Reading a nanobody interface, one step at a time

The target is Immunity protein 22 of a polymorphic toxin system, from Bacillales; the sequence shown may be one domain of it. Immunity proteins of this kind protect a cell from toxins made by itself or its kin. The binder is a nanobody, a single antibody domain that usually grips its target through three loops, CDR1, CDR2 and CDR3. Residues are numbered sequentially along each chain as shown.

Target sequence: MAIYYFLFEAIPHEDNPERKEYSGAFVNCWVNSSDVNFALKSATSYVNDQGWEIIDVDEQNIVNRERYEEDDELEESLDCFDQAVNLGISAIFYTWPYDD
Starting nanobody: QVQLVESGGGLVQAGGSLRLSCAASGFTLPIRAMHWYRQAPGKEREWVAAIMIRGGRTHYADSVKGRFTISRDNAKNTVYLQMNSLKPEDTAVYYCNVVTDDGLGKFDDYWGQGTQVTVSA

Here is the predicted structure of the unmutated complex.
């Protein structure tokens, strides 16, 4: 088992209410999996279930907790890493327009 | 240190054109996207356009679609906003915004000082 990290470019589905507020997003996704292909399928389903279409995969890596522990500015990402360890998957959306 | 240098603003008559530039330098993390925003007097800052550095995909606000084009110089971290068919409603300070990430899910953005665009009737 490993924690896979994906960085996606995504756009809202036509019927997504957030289409009125956002034109696109980068999506950070952490997945607990033994296989990168299953991890990608899980991440893709997770993002799609939230009303977003993935249009590109910008990053794909295995990540470990130690890298997040070295920087206090990574607290939100570390929480998402730990959520993936415990619950299987987590994500953070970075949308535009940027939301304060 | 990080620098964003905007240029190309000015005064133009309605129907005219301007080309804005934003040069980014001093970044130690990958740049993922560059955006243009604008803010007219007494209004909220409004997103205008985006270009994704990987693959060059572009996005536009509905109010500028078909009139504005965002592009980048392949050799430099410089983006341009070509503004055609300008209207008085386009009058604003235009800001460059650069988005970086650390490969660990932490995104940051950086803002330029802005360049004034004034479109006279």
């Amino acid at each position: 088992m490993a924690i896979y990290y994906f960085l996606f470019e995504a756009i809202p589905h036509e019927d997504n209410p957030e289409r009125k507020e956002y034109s696109g997003a980068f999506v950070n996704c952490w997945v607990n999996s033994s296989d990168v292909n299953f991890a990608l399928k899980s991440a893709t389903s997770y993002v799609n279930d939230q009303g977003w279409e993935i249009i590109d995969v910008d990053e794909q890596n295995i990540v470990n907790r130690e890298r997040y522990e070295e920087d206090d500015e990574l607290e939100e990402s570390l929480d998402c890493f730990d959520q993936a360890v415990n619950l299987g998957i987590s994500a953070i959306f970075y949308t535009w327009p940027y939301d304060d | 240190q990080v620098q964003l240098v905007e240029s190309g603003g000015g005064l133009v008559q309605a129907g005219g054109s301007l080309r804005l530039s934003c040069a980014a330098s001093g970044f130690t993390l990958p740049i993922r996207a560059m955006h243009w925003y604008r803010q007219a007097p007494g209004k909220e800052r409004e997103w205008v356009a985006a270009i994704m550095i990987r693959g060059g995909r572009t996005h536009y606000a509905d109010s500028v679609k078909g009139r504005f084009t965002i592009s980048r110089d392949n050799a430099k971290n410089t983006v341009y906003l070509q503004m055609n068919s300008l209207k008085p409603e386009d009058t604003a300070v235009y800001y460059c915004n650069v988005v970086t990430d650390d490969g660990l899910g932490k995104f940051d953005d950086y803002w330029g000082q802005g360049t004034q665009v004034t479109v006279s009737a």

Everything below, structures and outcomes alike, is computed from predicted complexes judged at the interface; nothing has been measured.

In the starting model, the nanobody lies across a mostly β-strand face of the target. Its CDR1 Arg32 forms a salt bridge with target Glu59 and packs against target Leu7 and Phe26. In CDR2, Arg54 pairs with target Asp58, while Met52 packs on target Glu9, Phe26 and Trp96. In CDR3, Leu104 rests on target Arg67 and Tyr68, Lys106 on target Glu73 and Leu74, and Phe107 on target Leu7, Phe26, Asn28 and Tyr94. Binder residues His35, Trp47 and His59 all touch target Trp96. Each step below changes two residues of the current best design, called the parent. Try answering each question before reading on.

1. What happens if CDR2 takes R54D while CDR3 takes G105R? Prediction: the pair is predicted to be strongly deleterious, and the parent stays. In the parent, Arg54 forms a salt bridge with target Asp58, and the backbone of Gly105 hydrogen-bonds to target Ser77. The variant's placement is too uncertain to read new contacts. A likely factor is charge, since Asp54 would put a negative group near a negative target residue, but G105R may share the blame.

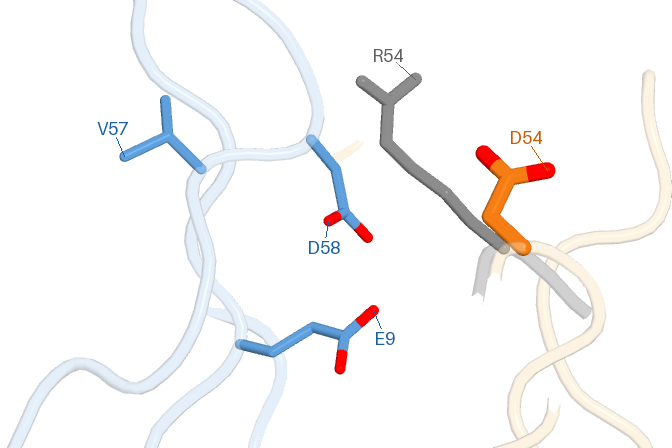
Close-up of R54D, laid onto the earlier design's pose, with target Glu9, Val57 and Asp58; old side chain gray, new one orange, target residues blue. Only one of the repeated predictions is pictured each time, with dashes for its possible hydrogen bonds; the discussion ignores those that don't recur across predictions.

2. Can histidine stand in at the same CDR2 position, with R54H joined by K106G in CDR3? Prediction: this step ranks far worse, so the parent is kept. Arg54 has its salt bridge with target Asp58 to lose, and Lys106 its packing on target Glu73 and Leu74. No reliable arrangement emerges for the variant. Histidine is usually mostly uncharged at neutral pH, which may weaken the attraction to Asp58, though the glycine also removes a whole side chain.

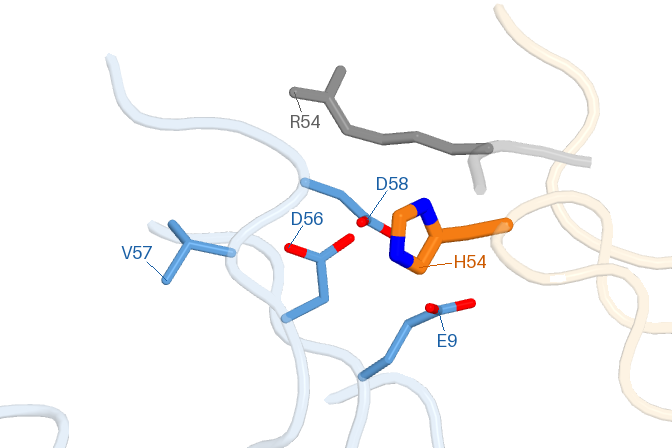
Close-up of R54H with target Glu9, Asp56, Val57 and Asp58.

3. What if CDR1 takes R32S and CDR3 takes G103A? Prediction: the pair is expected to reduce affinity, and the parent remains. Arg32 packs on target Leu7, Phe26 and Glu59 and pairs with Glu59; Ser32 keeps only the Phe26 contact. Ala103 merely grazes target Tyr5, Glu59 and Asn61. Binder Arg54 shifts its salt bridge from target Asp58 to Glu59, and the backbone hydrogen bond from Leu104 to target Ser77 disappears. Serine is short and uncharged, so it probably cannot replace what Arg32 offers.

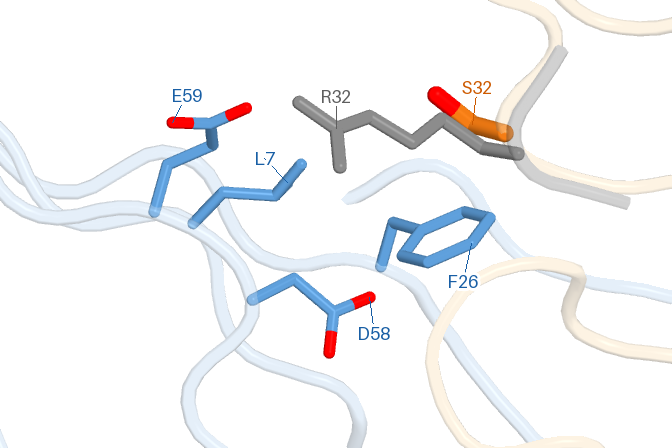
Close-up of R32S with target Leu7, Phe26, Asp58 and Glu59.

4. Would gentler polar swaps fare differently, with R32N in CDR1 and R54K in CDR2? Prediction: they are predicted to diminish binding, and the parent is unchanged. Asn32 retains packing on target Phe26 but loses Leu7 and the Glu59 salt bridge. Lys54 still packs on target Asp58, without the salt bridge. Binder Arg57 gains salt bridges with target Glu9 and Asp56, yet binder Asp101 now sits near the like-charged Glu59. The missing charge at position 32 is a plausible cause; lysine's own effect cannot be separated.

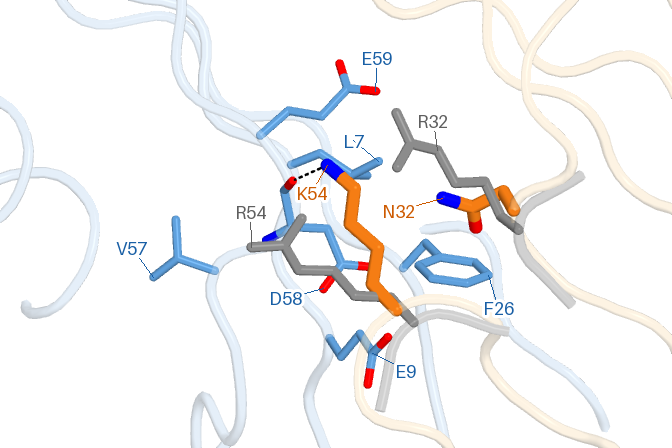
Close-up of R54K and R32N with target Leu7, Glu9, Phe26, Val57, Asp58 and Glu59.

5. Does CDR3 accept a charged residue in place of a greasy one, as L104K is made with D109E? Prediction: the pair is predicted to be neutral, so it is not carried forward. Lys104 still packs on target Arg67 and Tyr68, adds Leu74, and keeps one of two backbone hydrogen bonds, the one to Ser77. Glu109 gains a hydrogen bond to target Tyr94 and packs on Tyr94 and Tyr98. Against that, Lys106 loses Leu74 and Phe107 loses Asn28. The gains and losses may roughly cancel.

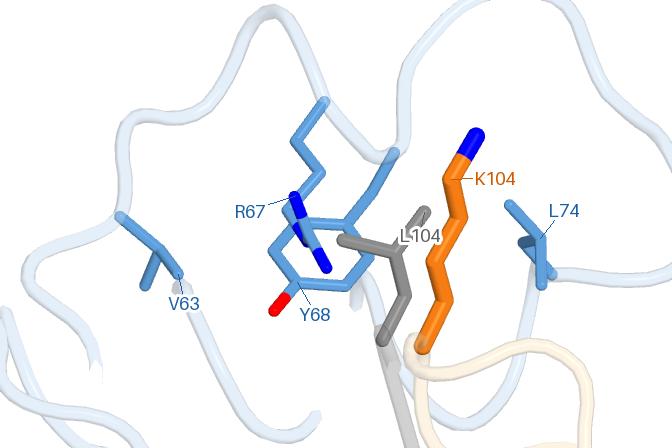
Close-up of L104K with target Val63, Arg67, Tyr68 and Leu74.

6. Is there room for more bulk, with A50L in CDR2 and G103L in CDR3? Prediction: this step ranks far worse, and the parent holds. Both original residues make only marginal contacts, Ala50 with target Trp96 and Gly103 with target Tyr5. The variant gives no dependable pose. Two larger side chains may crowd a close-fitting region, though the model does not show which one matters.

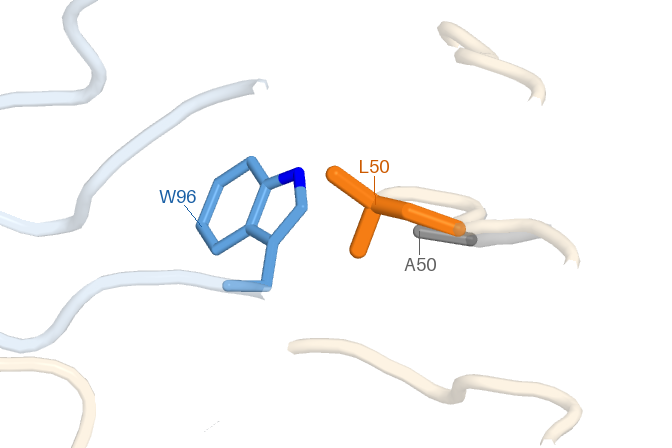
Close-up of A50L, laid onto the earlier design's pose, with target Trp96.

7. What do R57H in CDR2 and K106L in CDR3 do together? Prediction: the pair is expected to enhance affinity, and it becomes the new parent. His57 packs on target Ile55, just as Arg57 did. Leu106 keeps the contact with target Leu74 but gives up Glu73. Leucine against leucine is a natural hydrophobic match, which may help; the share due to His57 is unknown.

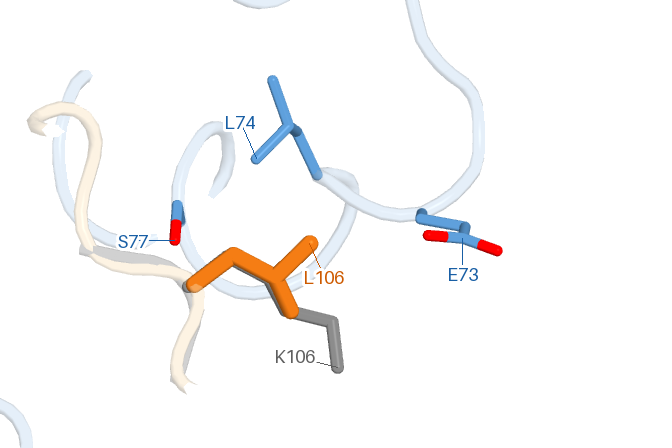
Close-up of K106L with target Glu73, Leu74 and Ser77.

8. Starting from that new parent, how does CDR3 respond to D102Y and G105P? Prediction: the step is predicted to be severely deleterious, so neither mutation is kept. Asp102 only brushes target Leu74, and Gly105 lies lightly against target Tyr5, Asn28, Trp30 and Ser77. The variant's contacts cannot be read with confidence. Proline is much more rigid than glycine and may not suit this loop, but the bulky Tyr102 is an equally open suspect.

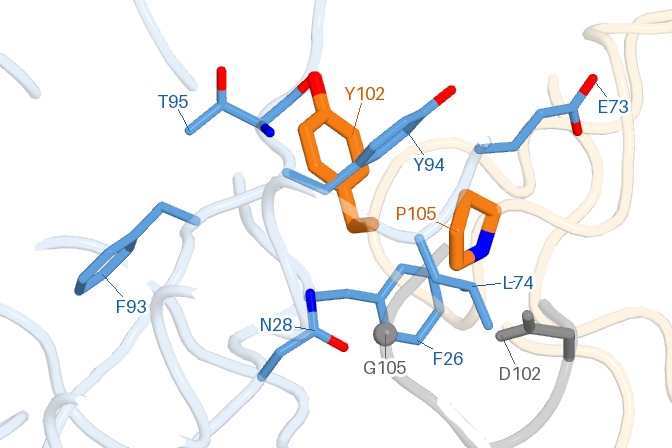
Close-up of D102Y and G105P, laid onto the earlier design's pose, with target Phe26, Asn28, Glu73, Leu74, Phe93, Tyr94 and Thr95.

9. What if CDR2 takes M52P while H57R restores the original arginine? Prediction: binding is predicted to diminish greatly, and the parent stays. Met52 packs on target Glu9, Phe26 and Trp96; His57 packs on target Ile55. After the change, the complex has no trustworthy placement. Swapping a long, flexible hydrophobic side chain for compact proline probably costs contact at position 52, although the two mutations are not separated.

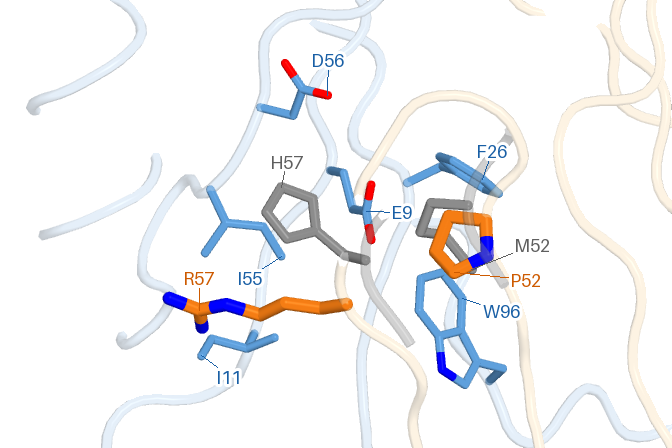
Close-up of H57R and M52P with target Glu9, Ile11, Phe26, Ile55, Asp56 and Trp96.

10. Can an aromatic ring serve in CDR1, with R32F made alongside L106Q in CDR3? Prediction: the pair ranks far worse and is dropped. The parent's Arg32 packs on target Leu7 and Phe26 and pairs with Glu59, while Leu106 packs on target Leu74. No clear pose replaces these contacts. Phenylalanine suits the hydrophobic neighbors but cannot answer Glu59's charge, and polar glutamine may also suit Leu74 poorly.

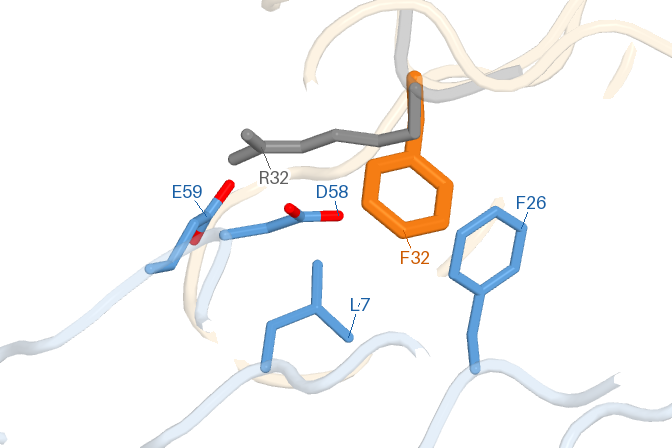
Close-up of R32F with target Leu7, Phe26, Asp58 and Glu59.

11. How does the interface take A50M in CDR2 with L104Y in CDR3? Prediction: the step is expected to reduce affinity, leaving the parent in place. Met50 now packs on target Phe26 and Trp96, where Ala50 made only slight contact. Tyr104, however, holds no steady target contact, whereas Leu104 packed on Arg67, Tyr68 and Leu74. The whole binder also settles differently, perhaps because larger side chains do not fit the old arrangement.

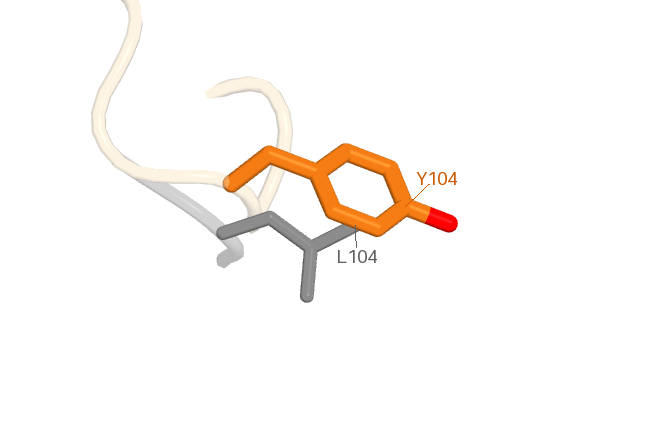
Close-up of L104Y, with the old binder laid onto the new pose; no target residue is close enough to be drawn.

12. What follows when two neighboring CDR3 side chains shrink, through L106G and F107I? Prediction: the change is predicted to be neutral, and the parent is retained. Gly106 has only faint contact with target Leu74 and Ser77. Ile107 keeps target Tyr94 and gains Asn28, but leaves Leu7 and Phe26. Binder Arg32 gains packing and a hydrogen bond to the backbone of target Asp58, and binder Tyr37 packs on target Tyr98. Those gains may offset the lost hydrophobic contact.

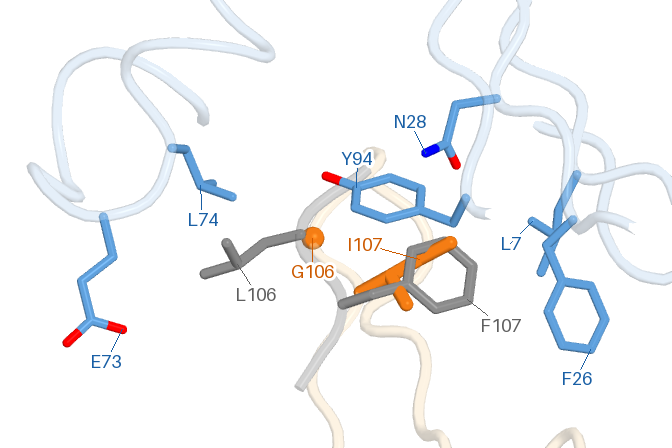
Close-up of F107I and L106G with target Leu7, Phe26, Asn28, Glu73, Leu74 and Tyr94.

13. Would R32Y in CDR1 and the subtle L104I in CDR3 be tolerated? Prediction: together they rank far worse, so the parent stands. Arg32 brings the salt bridge with target Glu59; Leu104 brings packing on target Arg67, Tyr68 and Leu74 plus backbone hydrogen bonds to Tyr68 and Ser77. The variant cannot be placed reliably. Tyrosine lacks arginine's positive charge, the likelier problem, since isoleucine is about as hydrophobic as leucine.

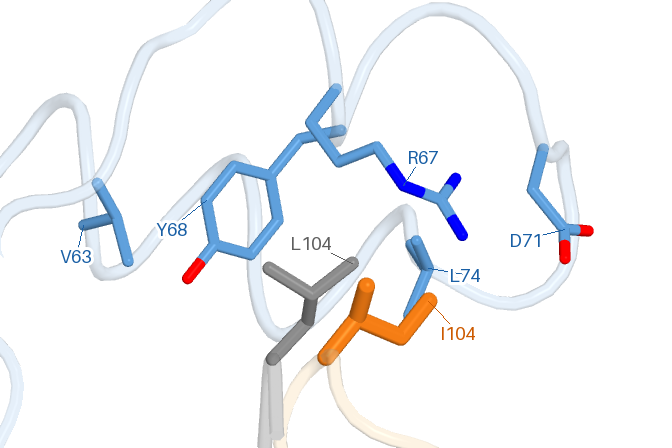
Close-up of L104I, laid onto the earlier design's pose, with target Val63, Arg67, Tyr68, Asp71 and Leu74.

14. What does R54N in CDR2 do when paired with L104F in CDR3? Prediction: the pair is predicted to be strongly deleterious and is not adopted. In this parent, Arg54 forms a salt bridge with target Asp56, hydrogen-bonds to the backbone of Val57 and packs on Asp58. Leu104 covers target Arg67, Tyr68 and Leu74. The variant shows no settled interface. Asparagine is neutral and shorter, so it probably serves this acidic patch less well; the effect of Phe104 remains unresolved.

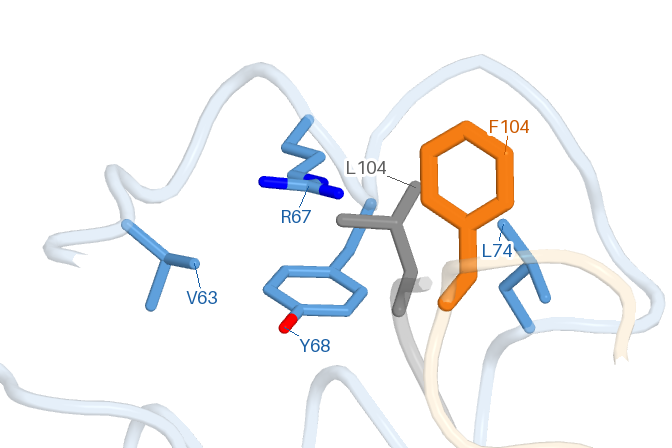
Close-up of L104F with target Val63, Arg67, Tyr68 and Leu74.

15. Does one added hydroxyl matter, with F107Y and G103A both in CDR3? Prediction: this step ranks far worse, and the parent continues. Phe107 packs on target Leu7, Phe26 and Tyr94, while Gly103 only grazes target Tyr5. The new pose is too doubtful to interpret. Tyrosine's polar hydroxyl may be unwelcome among hydrophobic neighbors, but the contacts do not settle whether it or Ala103 is responsible.

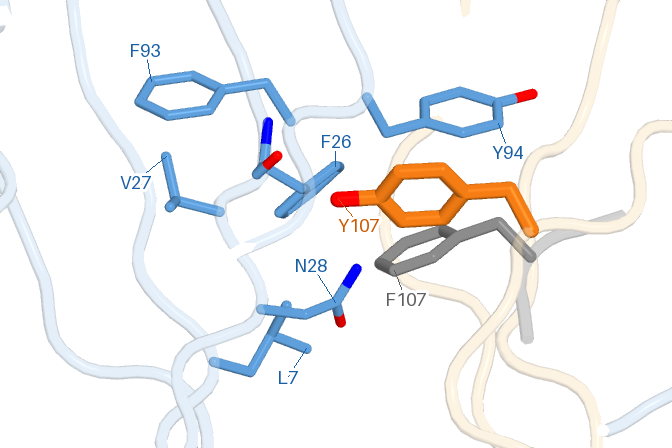
Close-up of F107Y, laid onto the earlier design's pose, with target Leu7, Phe26, Val27, Asn28, Phe93 and Tyr94.

16. What if R32V in CDR1 meets F107N in CDR3? Prediction: affinity is expected to fall sharply, so both mutations are set aside. Arg32 and Phe107 both pack on target Leu7 and Phe26; Arg32 also pairs with Glu59, and Phe107 also reaches Tyr94. No confident contacts remain to compare. Valine removes a charge facing an acid, and asparagine puts a polar group among hydrophobic ones, so each is a plausible contributor.

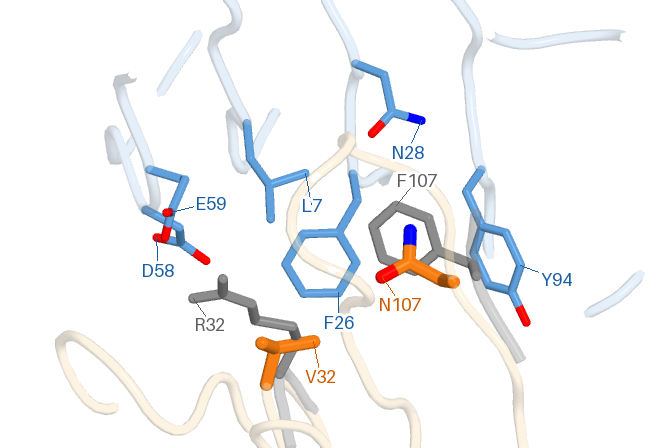
Close-up of F107N and R32V, laid onto the earlier design's pose, with target Leu7, Phe26, Asn28, Asp58, Glu59 and Tyr94.

17. How do R54S in CDR2 and G105W in CDR3 score together? Prediction: they are predicted to be severely deleterious, and the parent is untouched. Arg54 links to target Asp56, Val57 and Asp58, while Gly105 sits lightly beside target Tyr5, Asn28, Trp30 and Ser77. The variant finds no convincing position. Serine loses the positive charge and tryptophan adds great bulk; either could be costly.

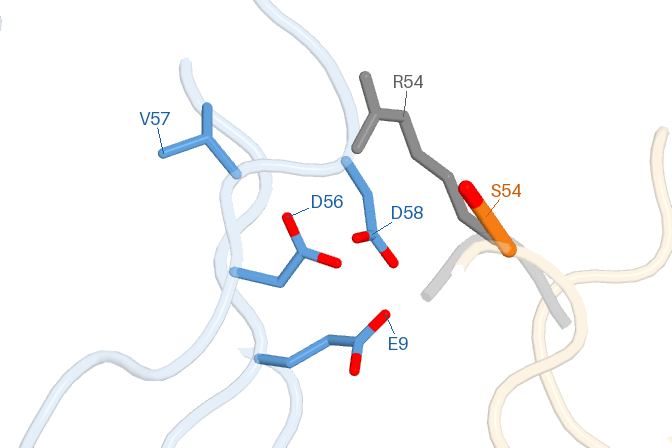
Close-up of R54S, laid onto the earlier design's pose, with target Glu9, Asp56, Val57 and Asp58.

18. What happens when CDR2 takes both A50I and the charge reversal R54E? Prediction: the step ranks far worse, and the parent is kept. Ile50 packs on target Phe26 and Trp96. Glu54 leaves the acidic patch, pairing instead with target Arg67 and packing on Leu74, as the whole binder adopts a different pose. Repulsion from target Asp56 and Asp58 may drive this shift, though Ile50 could contribute.

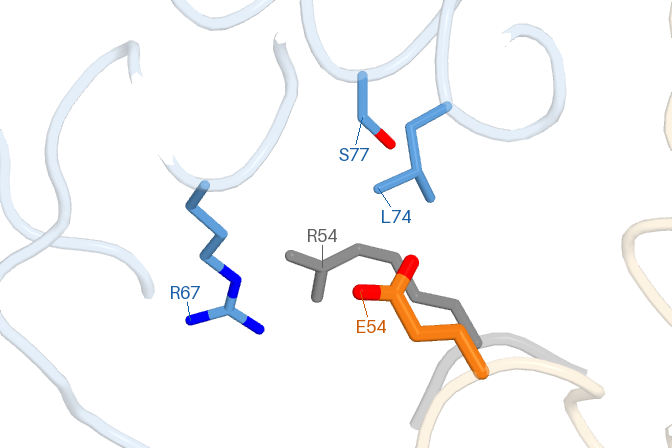
Close-up of R54E, with the old binder laid onto the new pose, and target Arg67, Leu74 and Ser77.

19. What do two small changes bring, A33S in CDR1 and D101S in CDR3? Prediction: the pair is predicted to boost binding and becomes the parent. Ser33 packs on target Phe26 as Ala33 did, and Ser101 touches target Tyr5 and Leu7 as lightly as Asp101 did. The backbone hydrogen bond from Leu104 to target Ser77 is lost. These contacts do not explain the gain; removing a negative charge near target Glu59 is one possibility.

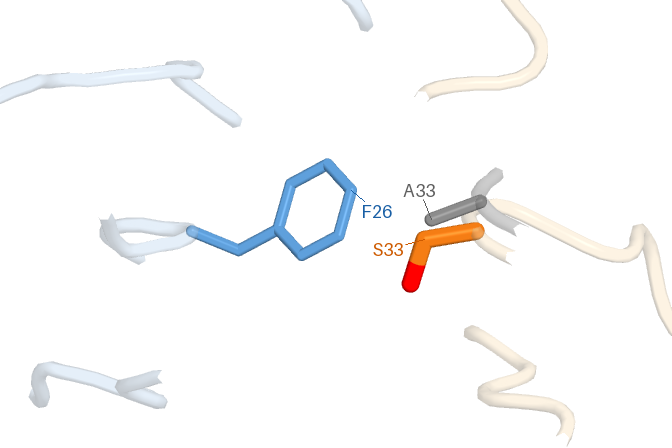
Close-up of A33S with target Phe26.

The last parent is the best design overall. It carries A33S, R57H, D101S and K106L, and ranks far better than the start, with a predicted interface of moderate confidence.

Final nanobody: QVQLVESGGGLVQAGGSLRLSCAASGFTLPIRSMHWYRQAPGKEREWVAAIMIRGGHTHYADSVKGRFTISRDNAKNTVYLQMNSLKPEDTAVYYCNVVTSDGLGLFDDYWGQGTQVTVSA

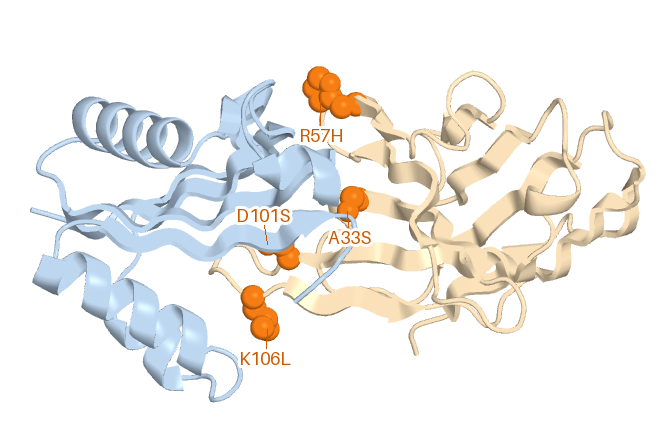
The whole final complex, target pale blue and binder pale orange, with the side chains that differ from the start as orange spheres.

What does this target want from a binder? The predictions favor positive charge opposite its acidic patch. Arg32 serves target Glu59, and Arg54 serves Asp56 and Asp58. Every replacement tried at either position belongs to a losing pair, including lysine at 54, so arginine is the safer choice at both, even though no replacement was tested alone.

Around target Leu7, Phe26, Tyr94 and Trp96, the predictions favor hydrophobic packing, with Met52 and Phe107 in place. Isoleucine at 107 appears in a neutral pair, while tyrosine and asparagine there appear in poor ones. His35, Trp47 and His59 also touch Trp96, but were never varied.

Near target Leu74, leucine at 106 is part of a gain, though glycine there also appears in a neutral pair. Position 104 is less clear: leucine works and lysine is tolerated in one pair, while tyrosine, isoleucine and phenylalanine appear only in losing ones.

Small residues look prudent at 50, 103 and 105, where every larger replacement tried belongs to a losing pair. Histidine at 57 and serine at 33 and 101 come with gains, but their individual shares are unknown. Above all, the predictions advise against placing negative charge at position 54, or giving up the arginine at 32.